Designing a minibinder against ribosomal protein eL30

The surface this binder covers is a helix of large ribosomal subunit protein eL30, lined with leucines, tyrosines and a methionine, together with the end of a neighbouring helix that carries an arginine. The binder is a helical miniprotein of 91 residues.

Target sequence: MSAADKKSKKAMESINSRLALVMKSGKYSMGYKQTLKTLRSGKAKLVIIANNTPSLRKSLIEYYAMLAKAGVHHYSGNNIELGTACGKYFRVCSLSITDPGDSDIIKNVPAEGGQ

Starting binder sequence: GKVKFSKLYKRVRKKMGKKKAIKFLKILKKILKILFDEDGDDVVSAKQLREVVKLMRSEHRKFTGLDAKKEKEYEKTYDAMEKFVEEEEEQ

Backbone model:
């Protein structure tokens, strides 16, 4: 493996790597409506929001997360990049993680806590 | 008319405590900015504030996963904010 390949591999141990593990071993829901639904029902533990999500949707998700005491992470990429990181071939503006499974994403990803 | 955020903060803080009130009002200010291009300085439109409080209250009422104490705390907070806006509009 070249030095460039090792650097690229280490970059994959970022939030994307943690997301991939959630997709394999955890429980989640995707999309704005499902994100709000899991927050309303108290199931969501962490919400991830793509950087191109409309501002009102972002603020309402933040409000819901405050009510639900769920963490919020503002993903640095857009909804295409977030979708790809989740192993999907469609855009994901937001997702909720209800069970991180084997992933350490809740402990190790910067998030604005609810309370 | 216009109302002071510092006075609103005092009312909200009494209902939910300092930490929650700061976070709650930060989100409220963001929504005011988005909907009305209001900067959320210490002075804001009472009419616009009432609209955002109504929006936030209606969204809270969709929740089914909060325990009874939390439901009551937020409802008391919204009641206090609506009363505050009503009192300030009458002056």
């Amino acid at each position: 493996m070249s030095a460039a390949d090792k650097k690229s591999k280490k970059a994959m141990e970022s939030i994307n790597s943690r997301l991939a593990l959630v997709m394999k071993s955890g429980k989640y829901s995707m999309g704005y409506k499902q994100t709000l639904k899991t927050l309303r029902s108290g199931k969501a533990k962490l919400v991830i929001i793509a950087n191109n999500t409309p501002s009102l949707r972002k603020s309402l998700i933040e409000y819901y997360a405050m009510l639900a005491k769920a963490g919020v992470h503002h993903y640095s990429g857009n909804n295409i990049e977030l979708g790809t990181a989740c192993g999907k071939y469609f855009r994901v503006c937001s997702l909720s993680i209800t069970d991180p499974g084997d992933s350490d994403i809740i402990k190790n990803v910067p998030a604005e806590g609810g309370q | 008319g216009k109302v002071k955020f510092s006075k609103l903060y005092k009312r909200v803080r009494k209902k939910m405590g300092k930490k929650k009130a700061i976070k709650f009002l930060k989100i409220l200010k963001k929504i005011l900015k988005i909907l009305f291009d209001e900067d959320g300085d210490d002075v804001v439109s009472a009419k616009q504030l009432r609209e955002v409080v109504k929006l936030m209250r209606s969204e809270h009422r969709k929740f089914t996963g909060l325990d009874a104490k939390k439901e009551k705390e937020y409802e008391k907070t919204y009641d206090a904010m609506e009363k505050f806006v009503e009192e300030e509009e009458e002056q």

Every structure here is a computed model, and every statement about binding is a prediction drawn from the modelled interface, not a measurement. Each candidate is made from the working design, the best so far, and compared with it. Mutations are always in the binder, and target residues are identified as such.

1. What happens with phenylalanine in place of Glu59, in helix 3, and aspartate in place of Tyr74, in helix 4? Predicted affinity is lower. Glu59 lay against target Tyr63 and Tyr64 and hydrogen-bonded to the latter; phenylalanine meets target Leu36, Leu60 and Tyr64, with a backbone hydrogen bond to that tyrosine. Aspartate gives up Tyr74's packing against target Met66 and Leu67. Either mutation could be responsible.

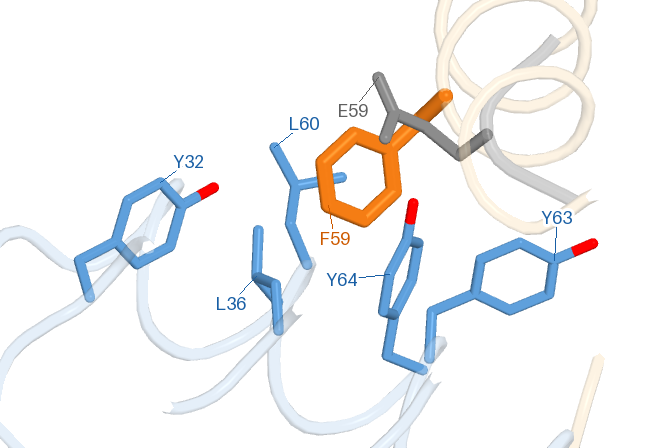
Phenylalanine in place of Glu59, with the old side chain gray, the new one orange, and target residues including Leu36, Leu60 and Tyr64 blue. Dashes in these pictures mark polar contacts in a single prediction; the text goes by what most predictions agree on, which may be fewer bonds.

2. How does the binder fare with phenylalanine in place of Lys19, in helix 2, and histidine in place of Glu59? The pair is predicted to be very harmful. Position 19, previously without a steady contact, only grazes target Gln115. Histidine still hydrogen-bonds to target Tyr64 but loses the packing against target Tyr63. That loss, or the missing negative charge, may contribute.

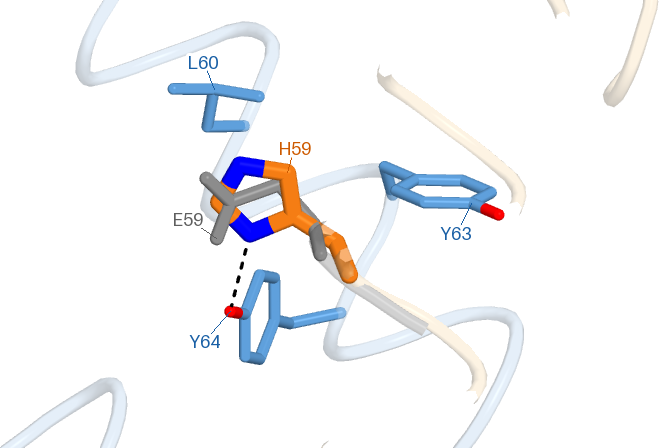
Histidine in place of Glu59, beside target Leu60, Tyr63 and Tyr64.

3. What about threonine in place of Lys19 and tryptophan in place of Met56, in helix 3? This candidate's predicted affinity is much lower. Position 19 stays clear of the target. Tryptophan rests on target Tyr63 as methionine did, but the backbone hydrogen bond disappears, and binder Phe24 and Tyr74 each lose some packing. The bulky ring may unsettle its neighbours.

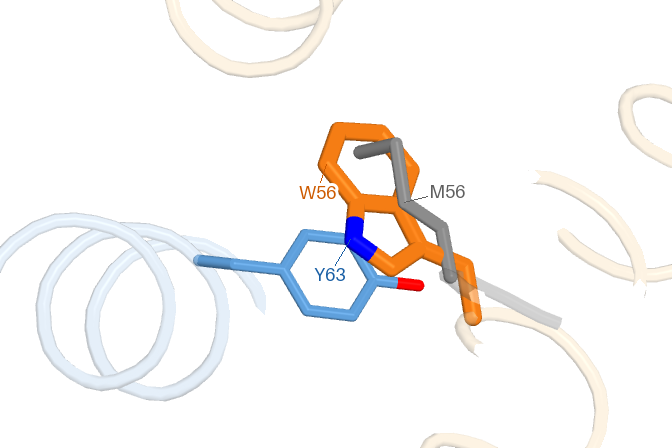
Tryptophan in place of Met56, beside target Tyr63.

4. What comes of glutamine in place of Glu59 and histidine in place of Tyr78, in helix 4? Together they are predicted to be very harmful. Both positions keep their hydrogen bonds, to target Tyr64 and Tyr63 respectively. However, glutamine lacks glutamate's charge and packing, and backbone hydrogen bonds from binder Met56 and Thr64 are lost. Preserving side-chain hydrogen bonds appears to be insufficient.

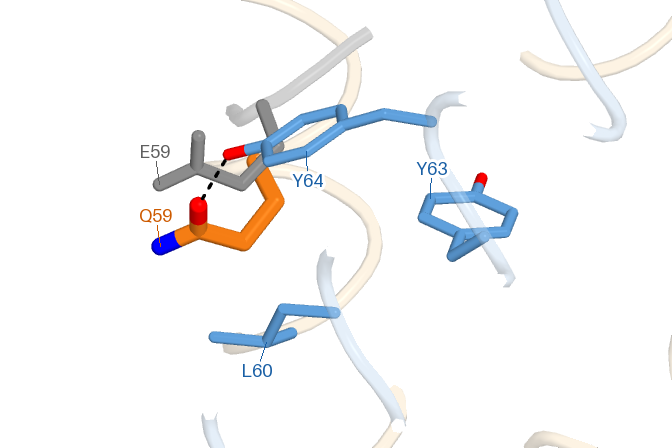
Glutamine in place of Glu59, with target Leu60, Tyr63 and Tyr64.

5. What is the effect of arginine in place of Lys23, in helix 2, and alanine in place of His60, in helix 3? Predicted affinity is higher, and both mutations enter the working design. Arginine lies against target Met66 as lysine did. Histidine leaned on target Leu67, whereas alanine only brushes target Tyr63 and Leu67. These contacts do not explain the gain.

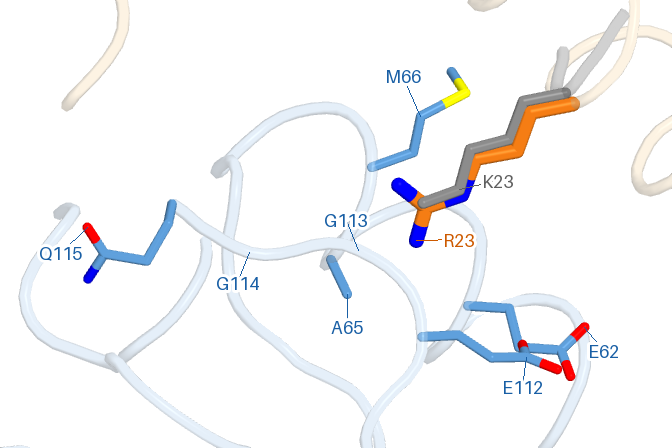
Arginine in place of Lys23, near target Glu62, Met66 and Glu112.

6. How do histidine in place of Arg23 and tyrosine in place of Phe63, in the loop after helix 3, work out? They leave predicted affinity much lower. Position 23 still meets target Met66. Phe63 nestled among target Leu39, Arg40, Tyr64, Leu67 and Ala68, and of these the tyrosine retains only Arg40. Its added hydroxyl probably suits this largely nonpolar pocket poorly.

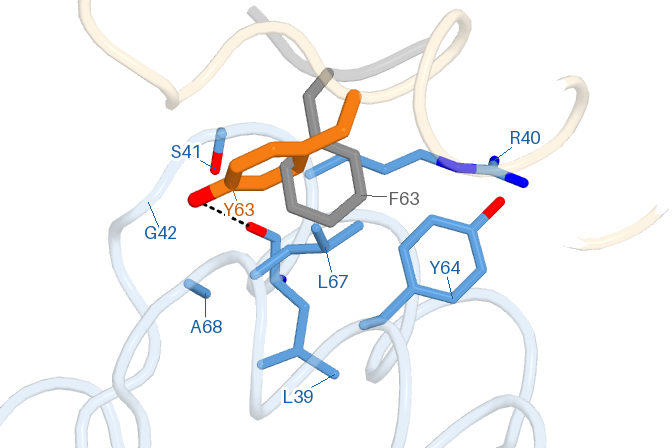
Tyrosine in place of Phe63, with target Leu39, Arg40, Tyr64 and Leu67.

7. What follows from valine in place of Ile31, in helix 2, and phenylalanine in place of Arg57, in helix 3? The combination is predicted to be very harmful. Before and after, these positions only skim the target, near its Ser59 and Tyr63 respectively. Elsewhere, binder Thr64 and Gly65 lose their backbone hydrogen bonds to target Arg40, so the damage may be indirect.

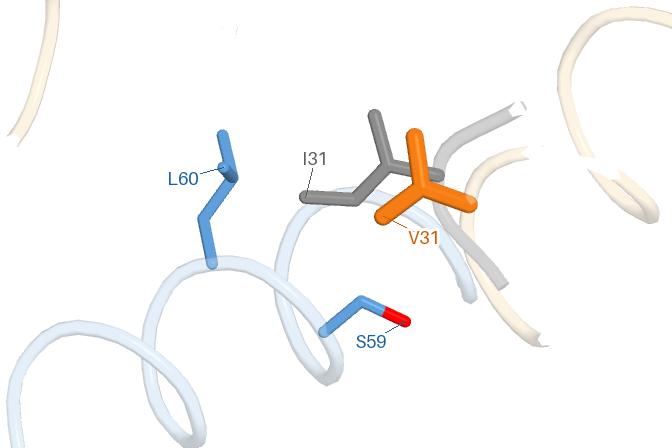
Valine in place of Ile31, near target Ser59 and Leu60.

8. What if the binder has asparagine in place of Arg57 and methionine in place of Glu59? Predicted affinity is far lower. Position 57 loses its faint contact with target Tyr63. Methionine spreads over target Leu60, Tyr63 and Tyr64, with a backbone hydrogen bond to Tyr64 replacing glutamate's bond. Extra nonpolar contact may be a poor exchange for the carboxylate, though losing the arginine could also matter.

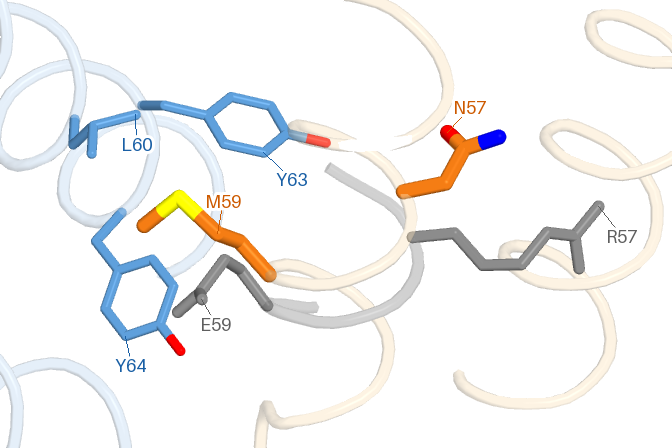
Methionine in place of Glu59 and asparagine in place of Arg57, with target Leu60, Tyr63 and Tyr64.

9. What happens with phenylalanine in place of Ile31 and arginine in place of Glu71, in helix 4? The pair is predicted to be helpful, and both mutations join the working design. Isoleucine hardly reached target Ser59 and Leu60, while the larger ring settles against target Leu56, Ser59, Leu60 and Tyr63. Position 71 has no steady contact either way. Better filling at position 31 is the likelier cause, although it is not tested alone.

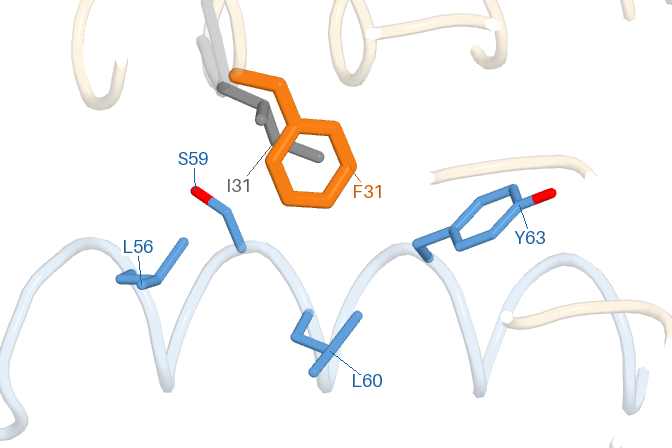
Phenylalanine in place of Ile31, with target Leu56, Ser59, Leu60 and Tyr63.

10. How about tryptophan in place of Phe31 and leucine in place of Ile34, also in helix 2? Predicted affinity is about the same, so the working design stands. Tryptophan hydrogen-bonds to target Ser59 and still meets target Leu60 and Tyr63, but leaves target Leu56. Leucine covers target Ser55 and Leu56 as isoleucine did. This patch seems to accept either aromatic ring.

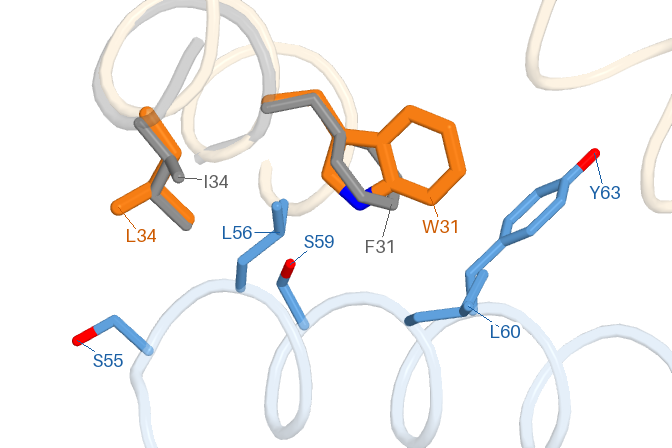
Tryptophan in place of Phe31 and leucine in place of Ile34, with target Ser55, Leu56, Ser59, Leu60 and Tyr63.

11. What do valine in place of Ile27, in helix 2, and tyrosine in place of Phe63 bring? Predicted affinity is much lower. Ile27 spanned target Glu62, Tyr63 and Met66, of which the shorter valine reaches only Tyr63. The new tyrosine keeps target Arg40 and Tyr64 but loses target Leu39, Leu67 and Ala68. Thinner packing at both sites is a plausible cause.

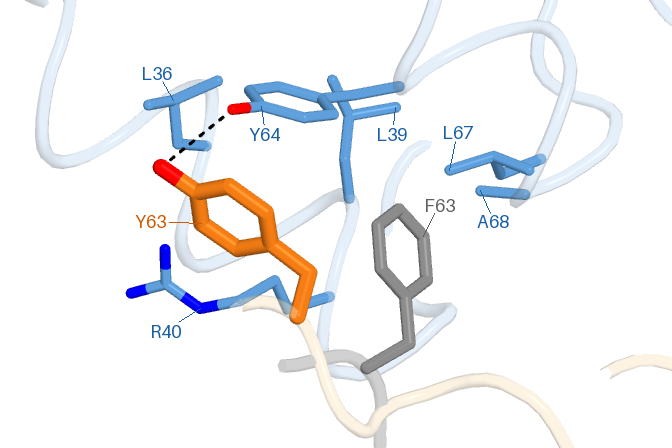
Tyrosine in place of Phe63, near target Leu39, Arg40, Tyr64, Leu67 and Ala68.

12. How does the design respond to leucine in place of Arg23 and isoleucine in place of Glu59? These mutations are predicted to be very harmful. Arg23 lay against target Met66 and Glu112, while Glu59 touched target Leu60, Tyr63 and Tyr64, hydrogen-bonding to the last. Isoleucine's side chain cannot make that bond, but the candidate cannot be placed reliably on the target, so its contacts are unknown.

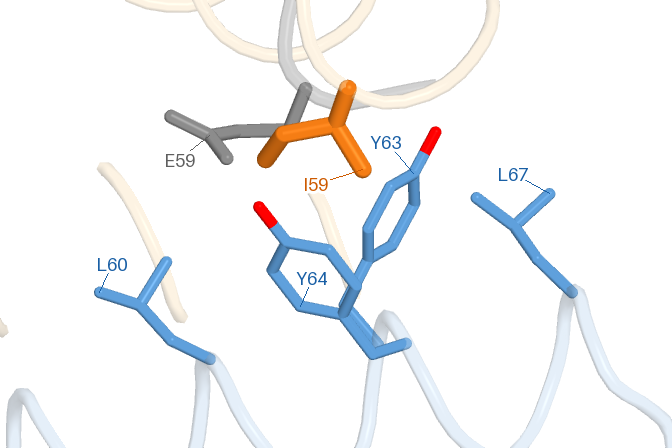
Isoleucine in place of Glu59, with target Leu60, Tyr63, Tyr64 and Leu67.

13. What results from methionine in place of Phe63 and asparagine in place of Lys70, in helix 4? The pair is predicted to be harmless, with no clear gain, and is not kept. Methionine reaches the same target residues as phenylalanine, suggesting that a flexible nonpolar chain can stand in for the ring. Asparagine removes a positive charge close to target Lys69, and binder Glu59 gains a salt bridge to target Arg40, without evident net benefit.

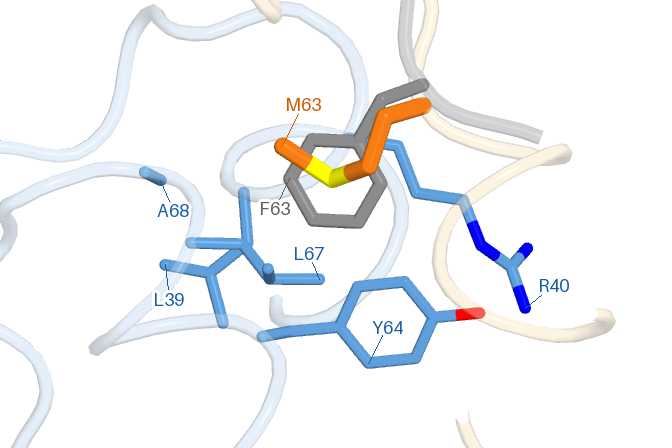
Methionine in place of Phe63, among target Leu39, Arg40, Tyr64, Leu67 and Ala68.

14. What about aspartate in place of Phe24, in helix 2, and serine in place of Ala60? Here predicted affinity is lower. The positions still touch target Met66 and Leu67 respectively, although binder Glu59 slips off target Tyr63. Both mutations set a more polar group against a nonpolar side chain, which may cost favourable contact with water and return little.

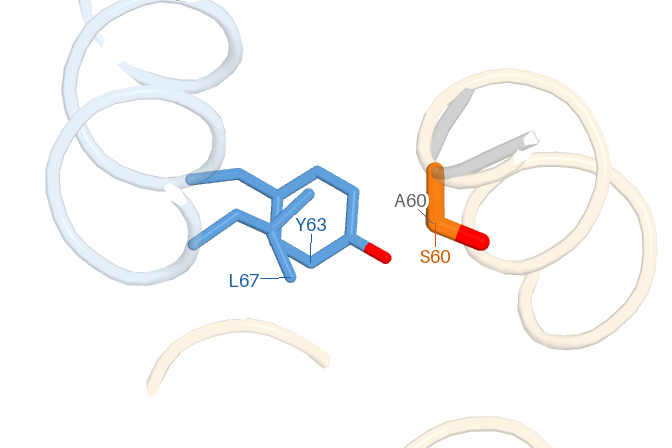
Serine in place of Ala60, near target Tyr63 and Leu67.

15. Where do threonine in place of Ile34 and phenylalanine in place of Tyr78 lead? Predicted affinity is essentially unchanged, and neither is carried forward. Threonine covers target Ser55 and Leu56 as isoleucine did. Phenylalanine, lacking the hydroxyl, loses the hydrogen bond to target Tyr63 and makes only glancing contact, so that bond appears to contribute little.

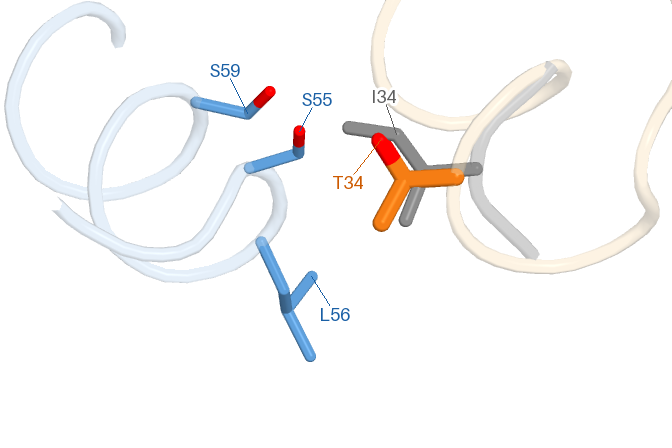
Threonine in place of Ile34, with target Ser55, Leu56 and Ser59.

16. What happens when methionine in place of Phe63 is combined with phenylalanine in place of Tyr78? The combination is predicted to be harmless but no improvement, and the working design stays. Methionine again fills the pocket between target Leu39 and Leu67, and position 78 again loses its hydrogen bond. This agrees with the earlier candidates carrying each mutation.

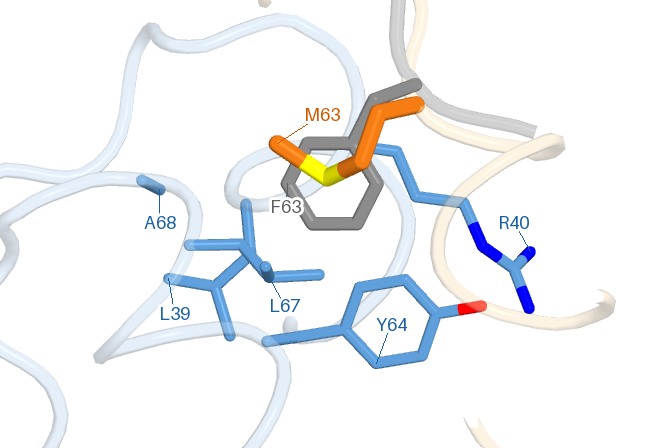
Methionine in place of Phe63, beside target Leu39, Arg40, Tyr64, Leu67 and Ala68.

17. How does the binder fare with valine in place of Met56 and glutamate in place of Phe63? Its predicted affinity is far lower. Met56 rested on target Tyr63 with a backbone hydrogen bond, and Phe63 filled the nonpolar pocket. No trustworthy bound arrangement emerges to show new contacts. A charge in that pocket is probably costly, and valine is both shorter than methionine and less suited to a helix.

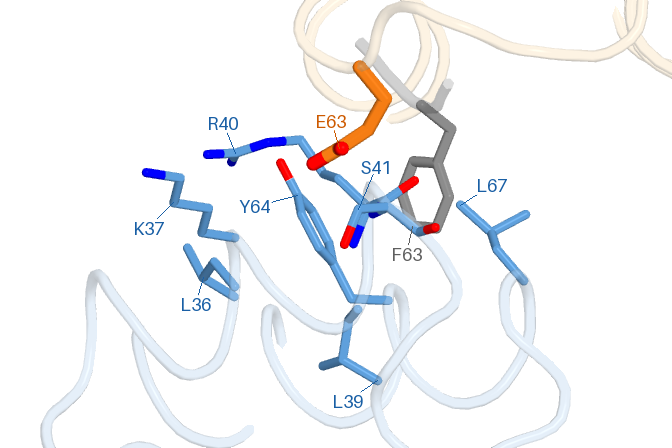
Glutamate in place of Phe63, laid onto the earlier design's pose, with target Leu39, Arg40, Tyr64 and Leu67.

The best design overall is candidate 9, with a predicted affinity far higher than the starting binder's. It carries arginine in place of Lys23, phenylalanine in place of Ile31, alanine in place of His60 and arginine in place of Glu71, and its interface is modelled with confidence.

Final binder sequence: GKVKFSKLYKRVRKKMGKKKAIRFLKILKKFLKILFDEDGDDVVSAKQLREVVKLMRSEARKFTGLDAKKRKEYEKTYDAMEKFVEEEEEQ

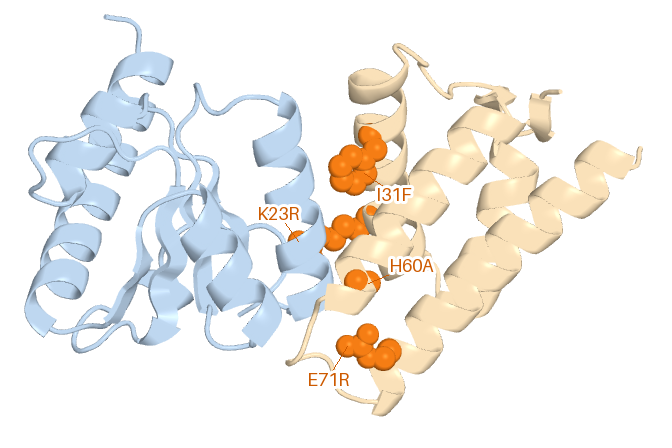
The whole final complex, with the target pale blue, the binder pale orange, and side chains that differ from the start as orange spheres.

What does this target want from a binder? Since mutations come in pairs, lessons about single positions are inferences. The predictions favour nonpolar cover along the target helix from Leu56 to Leu67: phenylalanine or tryptophan at binder position 31, supported by binder Phe24, Ile27, Met56 and Tyr74. They favour phenylalanine or methionine at binder position 63, with the adjoining loop backbone hydrogen-bonded to target Arg40. Glutamate is preferred at binder position 59, beside target Tyr64, as every candidate replacing it has lower predicted affinity. Binder Arg23 and Ala60 are favoured as a pair, while positions 34, 70 and 78 tolerate the changes tried.

The predictions argue against tyrosine or a charge at binder position 63, tryptophan or valine at 56, shorter side chains at 27 and 31, and aspartate in place of the aromatic residues that cover target Met66.